The target, a SnoaL-like domain-containing protein from Actinomycetes (possibly a single domain of it): MHPFRQAVENGDLAAAEALFADDVVFTSPIAFKPYPGKAVTAAFLRGAARVFEDFQYVREIVNVDGRDHALVFTAKVKGRVVHGCDFLHLNEDGLIDELTVMVRPLSAATALSEAMGAQFDRIQQEALGG

The starting design, a minibinder of 71 residues: GAEKKLRINLTFAKVAITNTENKIEKWKQDGSLSEKERKGLISEARIRLGRHKRLKVALQKAIAQYIKEHS

The site on the target combined loop residues, including A31, F32, K33 and Y35, with helical ones, including V40, F44 and a stretch from T110 to L128. All structures and effects on binding described here came from a predictive model, so they are presumably sensible estimates, but none was measured.

The first mutant carried T18E in the binder's first helix. The old threonine had no assignable partners, because the starting design could not be placed reliably on the target. Computed binding went up sharply. E18 lay against the target's A31 and F32 and hydrogen-bonded to the F32 backbone, suggesting that the longer side chain anchored the helix to this loop. The mutant became the running best.

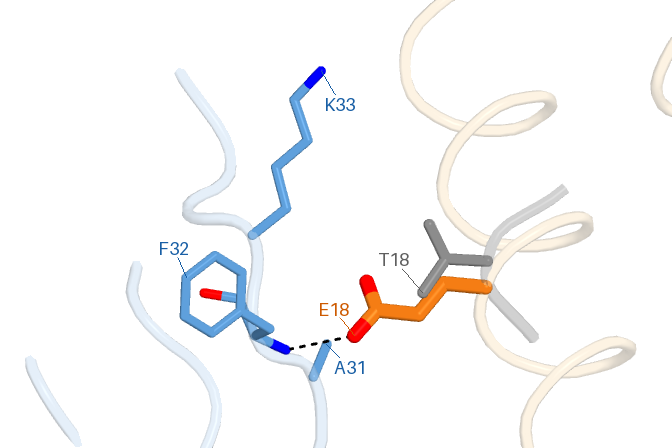
T18E beside target A31, F32 and K33, with the old side chain gray, the new one orange and target residues blue. Here and below, any dashes link polar atoms that lie close in one sampled model; some don't hold up in repeat predictions, and the text doesn't count them.

K14E reversed the charge of a binder lysine that had no consistent contact with the target. The modelled interaction got stronger, and the change was kept. E14 formed a salt bridge with the target's K33, so an attraction had probably replaced a repulsion.

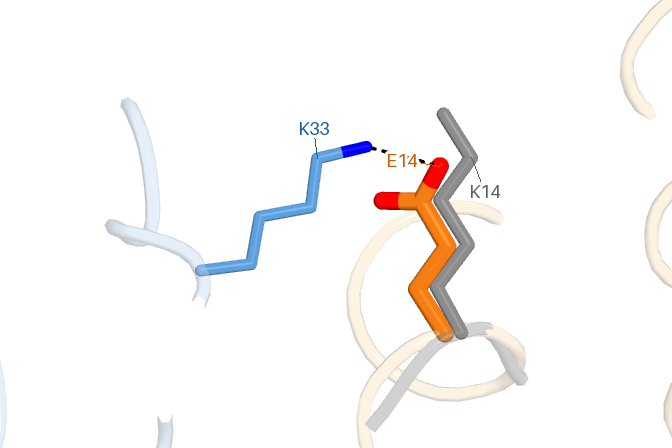
K14E beside target K33.

I8W put tryptophan in place of an isoleucine nestled against the target's V40, A127 and L128. This mutant was far inferior by the score. It had no dependable placement, perhaps because the large ring did not fit among those residues.

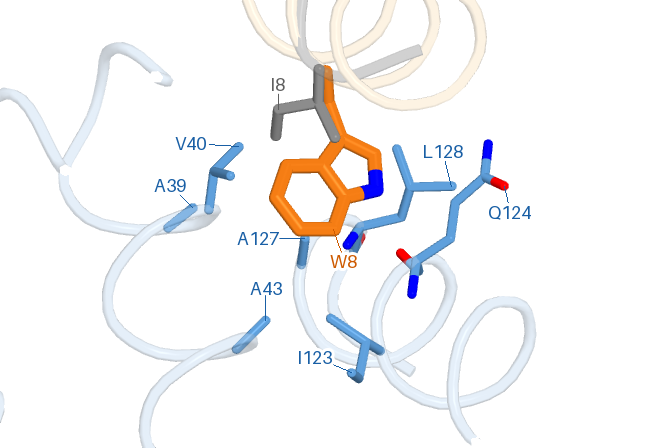
I8W laid onto the earlier pose, near target V40, A127 and L128.

I8S replaced the same isoleucine with a small polar residue. Computed binding fell steeply, and the pose was again uncertain. Serine presumably left the hydrophobic patch uncovered, so both size and nonpolar character seemed to matter. I8 stayed.

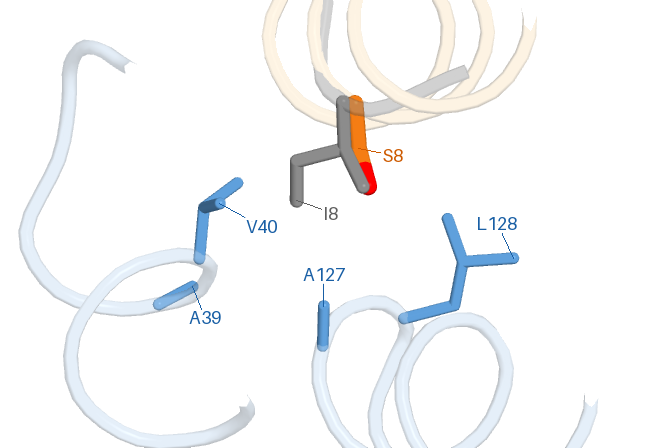
I8S superimposed on the earlier pose, with target A39, V40, A127 and L128.

F12M substituted a flexible methionine for a binder ring that touched the target's V40, F44, F120, I123, Q124 and A127. The mutant was expected to be a much weaker binder than the running best. No reliable complex emerged, suggesting that this version of the design depended on the ring's broad packing.

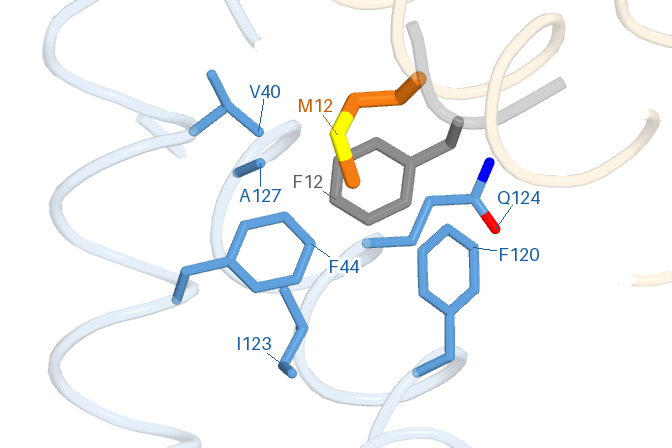
F12M among target V40, F44, F120, I123, Q124 and A127.

F12N offered those same target residues a short amide. The modelled interaction got much weaker, with no settled position for the binder. Asparagine was probably too small and polar for this largely hydrophobic surface.

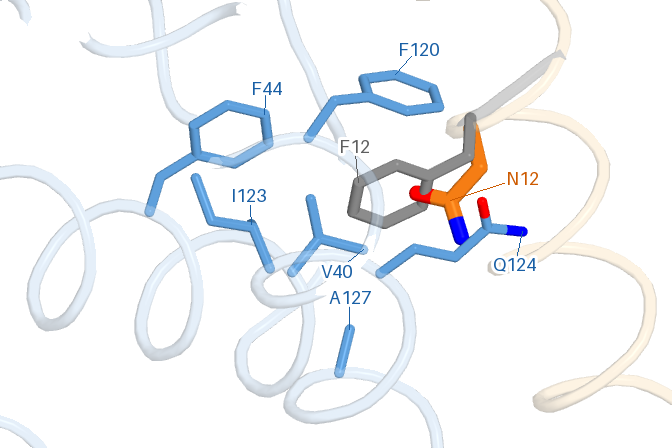
F12N laid onto the earlier pose, near target V40, F44, F120 and I123.

F12Y kept the ring that made those contacts and added a hydroxyl. Computed binding dropped far below that of the running best. The binder could not be placed with confidence, possibly because the hydroxyl lacked room or a hydrogen-bond partner.

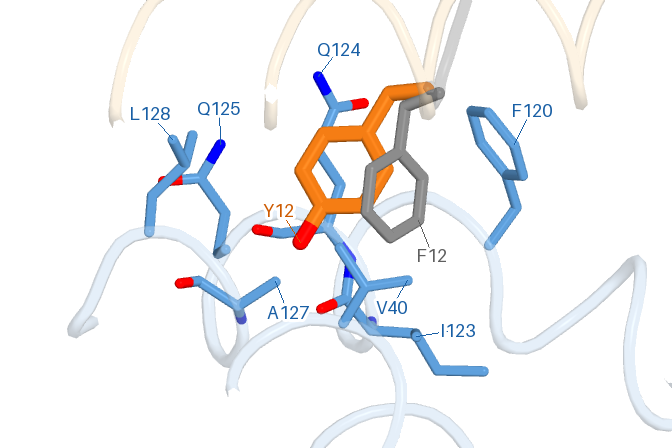
F12Y overlaid on the earlier pose, near target V40, F120, I123 and Q124.

N9F replaced an asparagine that hydrogen-bonded to the target's Q124 and rested against L128. By the score, the result was far inferior, and its pose was unreliable. A phenylalanine side chain cannot make that hydrogen bond, which may have helped align the helix.

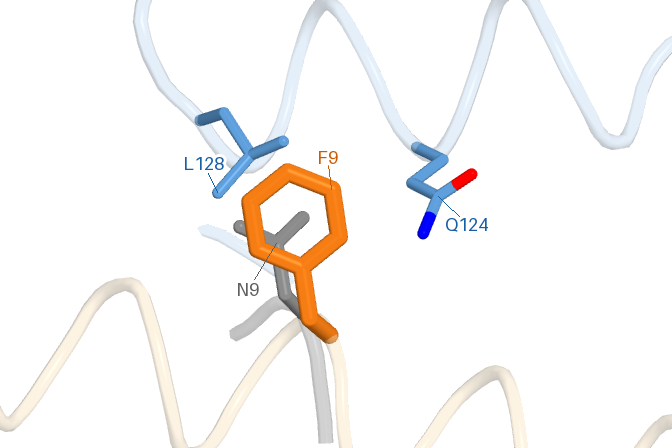
N9F beside target Q124 and L128.

E18Q removed the charge from the glutamate that lay against the target's A31 and F32. Computed binding went down a long way. Q18 kept the A31 contact and the backbone hydrogen bond but no longer packed against F32, while binder T11 lost touch with target V40. The neutral amide may have been a poorer anchor, letting the helix shift.

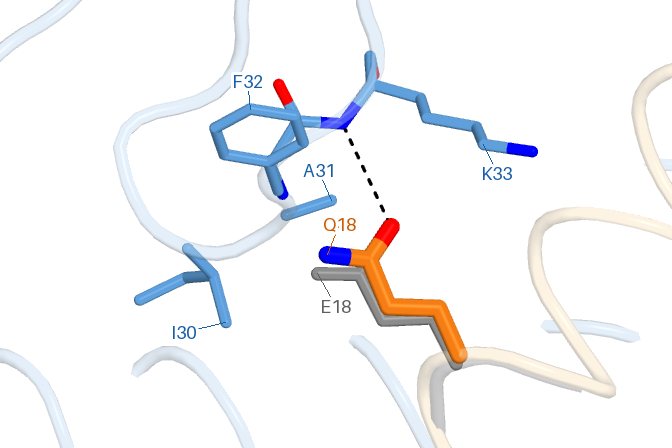
E18Q with target I30, A31, F32 and K33.

F12K introduced lysine where the binder's phenylalanine met the target's V40, F44 and their neighbours. A much weaker binder was predicted, with no trustworthy pose. The likely cost was putting a charge into nonpolar surroundings.

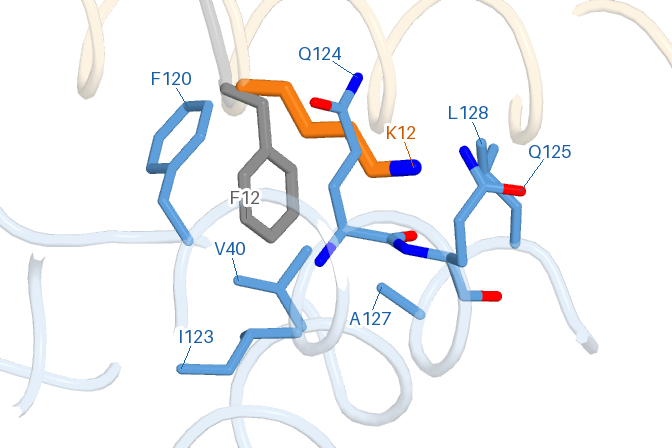
F12K laid onto the earlier pose, near target V40, F120, I123 and Q124.

V15F enlarged a valine that touched the target's Y35 and F120. The modelled interaction weakened greatly. F15 still reached both rings, but binder T11 came away from target V40, as though the extra bulk had propped the helix up. The running best still carried only T18E and K14E.

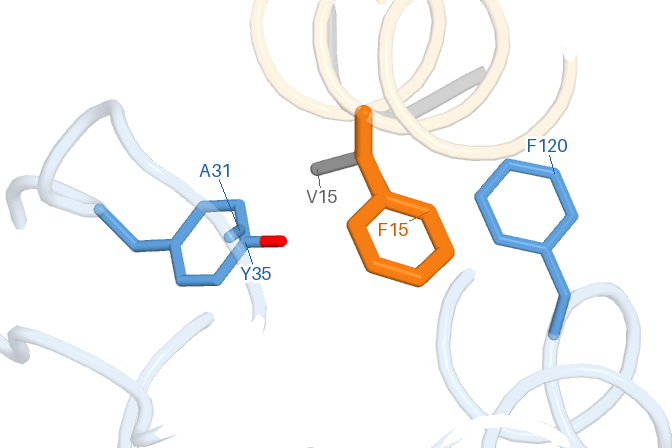
V15F with target A31, Y35 and F120.

A16R placed a long, positive side chain where alanine had only grazed the target's F120. This mutant was superior by the score and became the running best. R16 lay along F120, formed a salt bridge with D121 and hydrogen-bonded to Q124, which plausibly explained the gain. Nearby, binder N19 picked up a contact with F120, while binder F12 lost its contacts with F120 and A127.

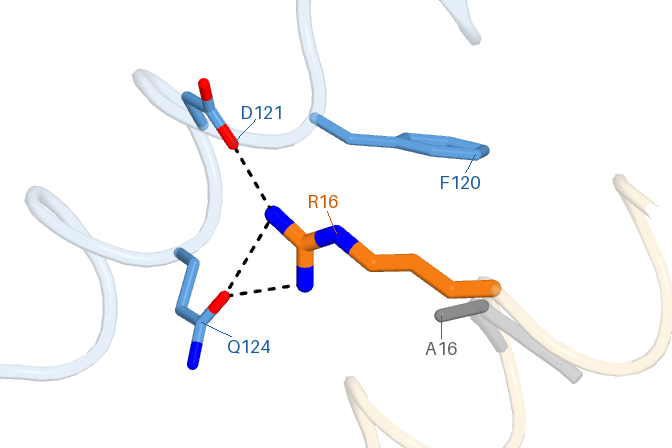
A16R beside target F120, D121 and Q124.

F12Q replaced the ring, which now touched the target's V40, F44, I123 and Q124, with glutamine. Computed binding went down heavily, and no clear placement remained. As with asparagine, an amide seemed a poor match for this surface.

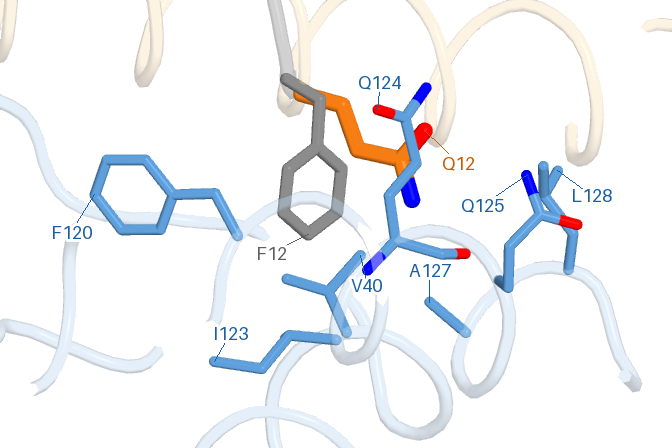
F12Q overlaid on the earlier pose, near target V40, F120, I123 and Q124.

V15I added one carbon to a valine that by now contacted the target's Y35, F44 and F120. The modelled interaction was essentially unchanged, so valine stayed. I15 kept the same partners, binder E18 gained a hydrogen bond to the backbone of target K33, and binder T11 lost contact with target Y35. The space apparently allowed a little more bulk without rewarding it.

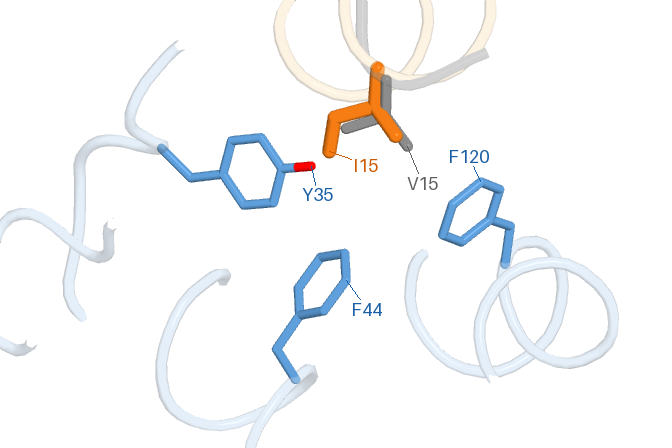
V15I among target Y35, F44 and F120.

N19H exchanged an asparagine resting on the target's F120 for histidine. The mutant was expected to be a stronger binder and was carried forward. H19 touched the same residue, so the contacts alone did not explain the gain, though its ring may have fitted F120 more closely.

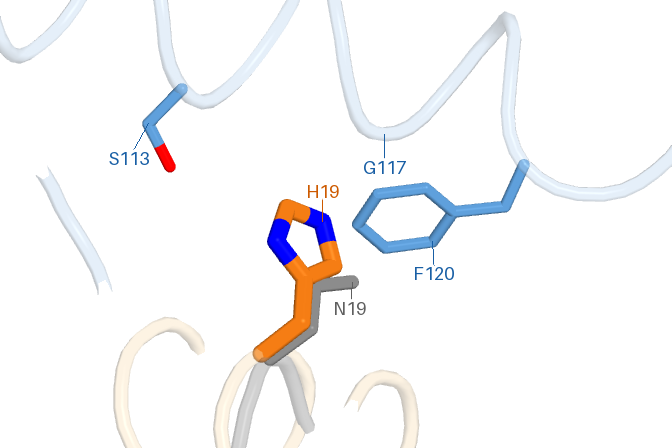
N19H near target S113, G117 and F120.

F12M was then tried with R16 and H19 in place, the phenylalanine still touching the target's V40, F44, I123 and Q124. Computed binding stayed about level, and F12 was retained. M12 contacted F44, F120, I123 and Q124. The added support around F120 may have made the design less dependent on the ring, which would explain why a previously costly change was now tolerated.

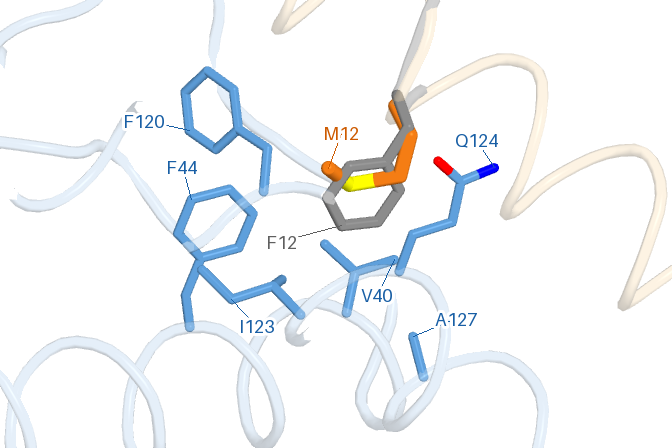
F12M with target V40, F44, F120, I123, Q124 and A127.

R16K put lysine in place of the arginine that engaged the target's F120, D121 and Q124. The mutant roughly tied with the running best by the score, and arginine stayed. K16 reproduced the packing, salt bridge and hydrogen bond, and binder H19 gained a contact with target G117. Either long, positive side chain appeared to serve.

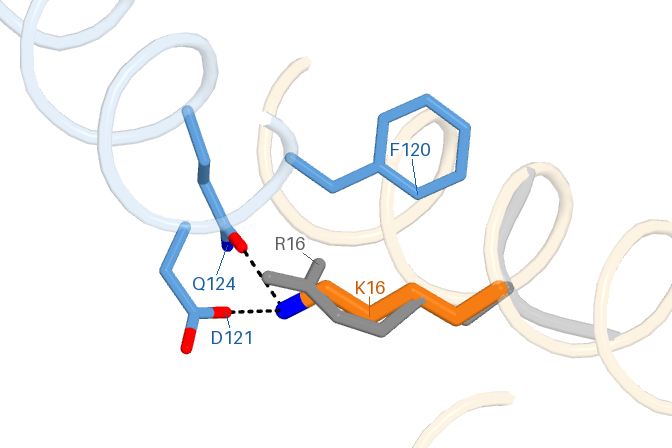
R16K beside target F120, D121 and Q124.

The best design overall combined T18E, K14E, A16R and N19H, had a confidently modelled interface, and was expected to be a far stronger binder than the start: GAEKKLRINLTFAEVRIEHTENKIEKWKQDGSLSEKERKGLISEARIRLGRHKRLKVALQKAIAQYIKEHS

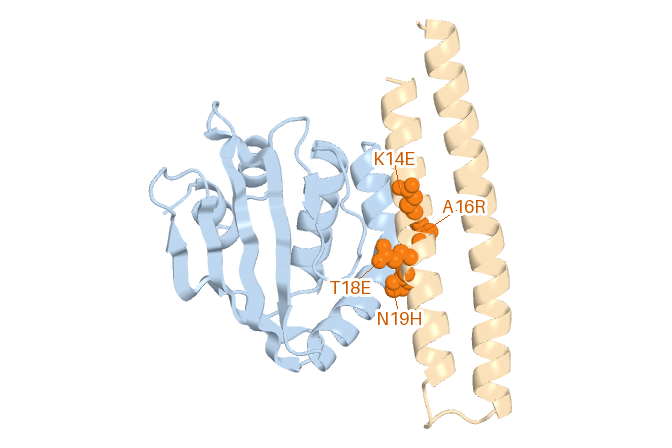
The final complex, with the target pale blue, the binder pale orange and side chains that differ from the start as orange spheres.

For this target, the predictions favored a helix with a closely fitted hydrophobic face. Binder I8 covered the target's V40, A127 and L128, binder F12 met V40, F44, I123 and Q124, and binder V15 sat among Y35, F44 and F120. Position 8 suited a medium-sized aliphatic residue, and position 15 valine or isoleucine. Position 12 suited phenylalanine, with methionine matching it only once R16 and H19 were present.

Around that face, the predictions favored glutamate at 18 for the target's F32 backbone, asparagine at 9 for Q124, arginine or lysine at 16 for D121, and histidine at 19 against F120. Glutamate was also preferred to lysine at 14, although its salt bridge to target K33 was not among the final design's steady contacts. Binder K5 touched target L128, binder T11 touched Y35 and V40, and binder K26 touched T110 and paired with E114, but these positions were never varied.

The predictions argued against large rings at 8, 9 and 15, serine at 8, polar or charged groups at 12 (even tyrosine's hydroxyl), and removing the negative charge at 18.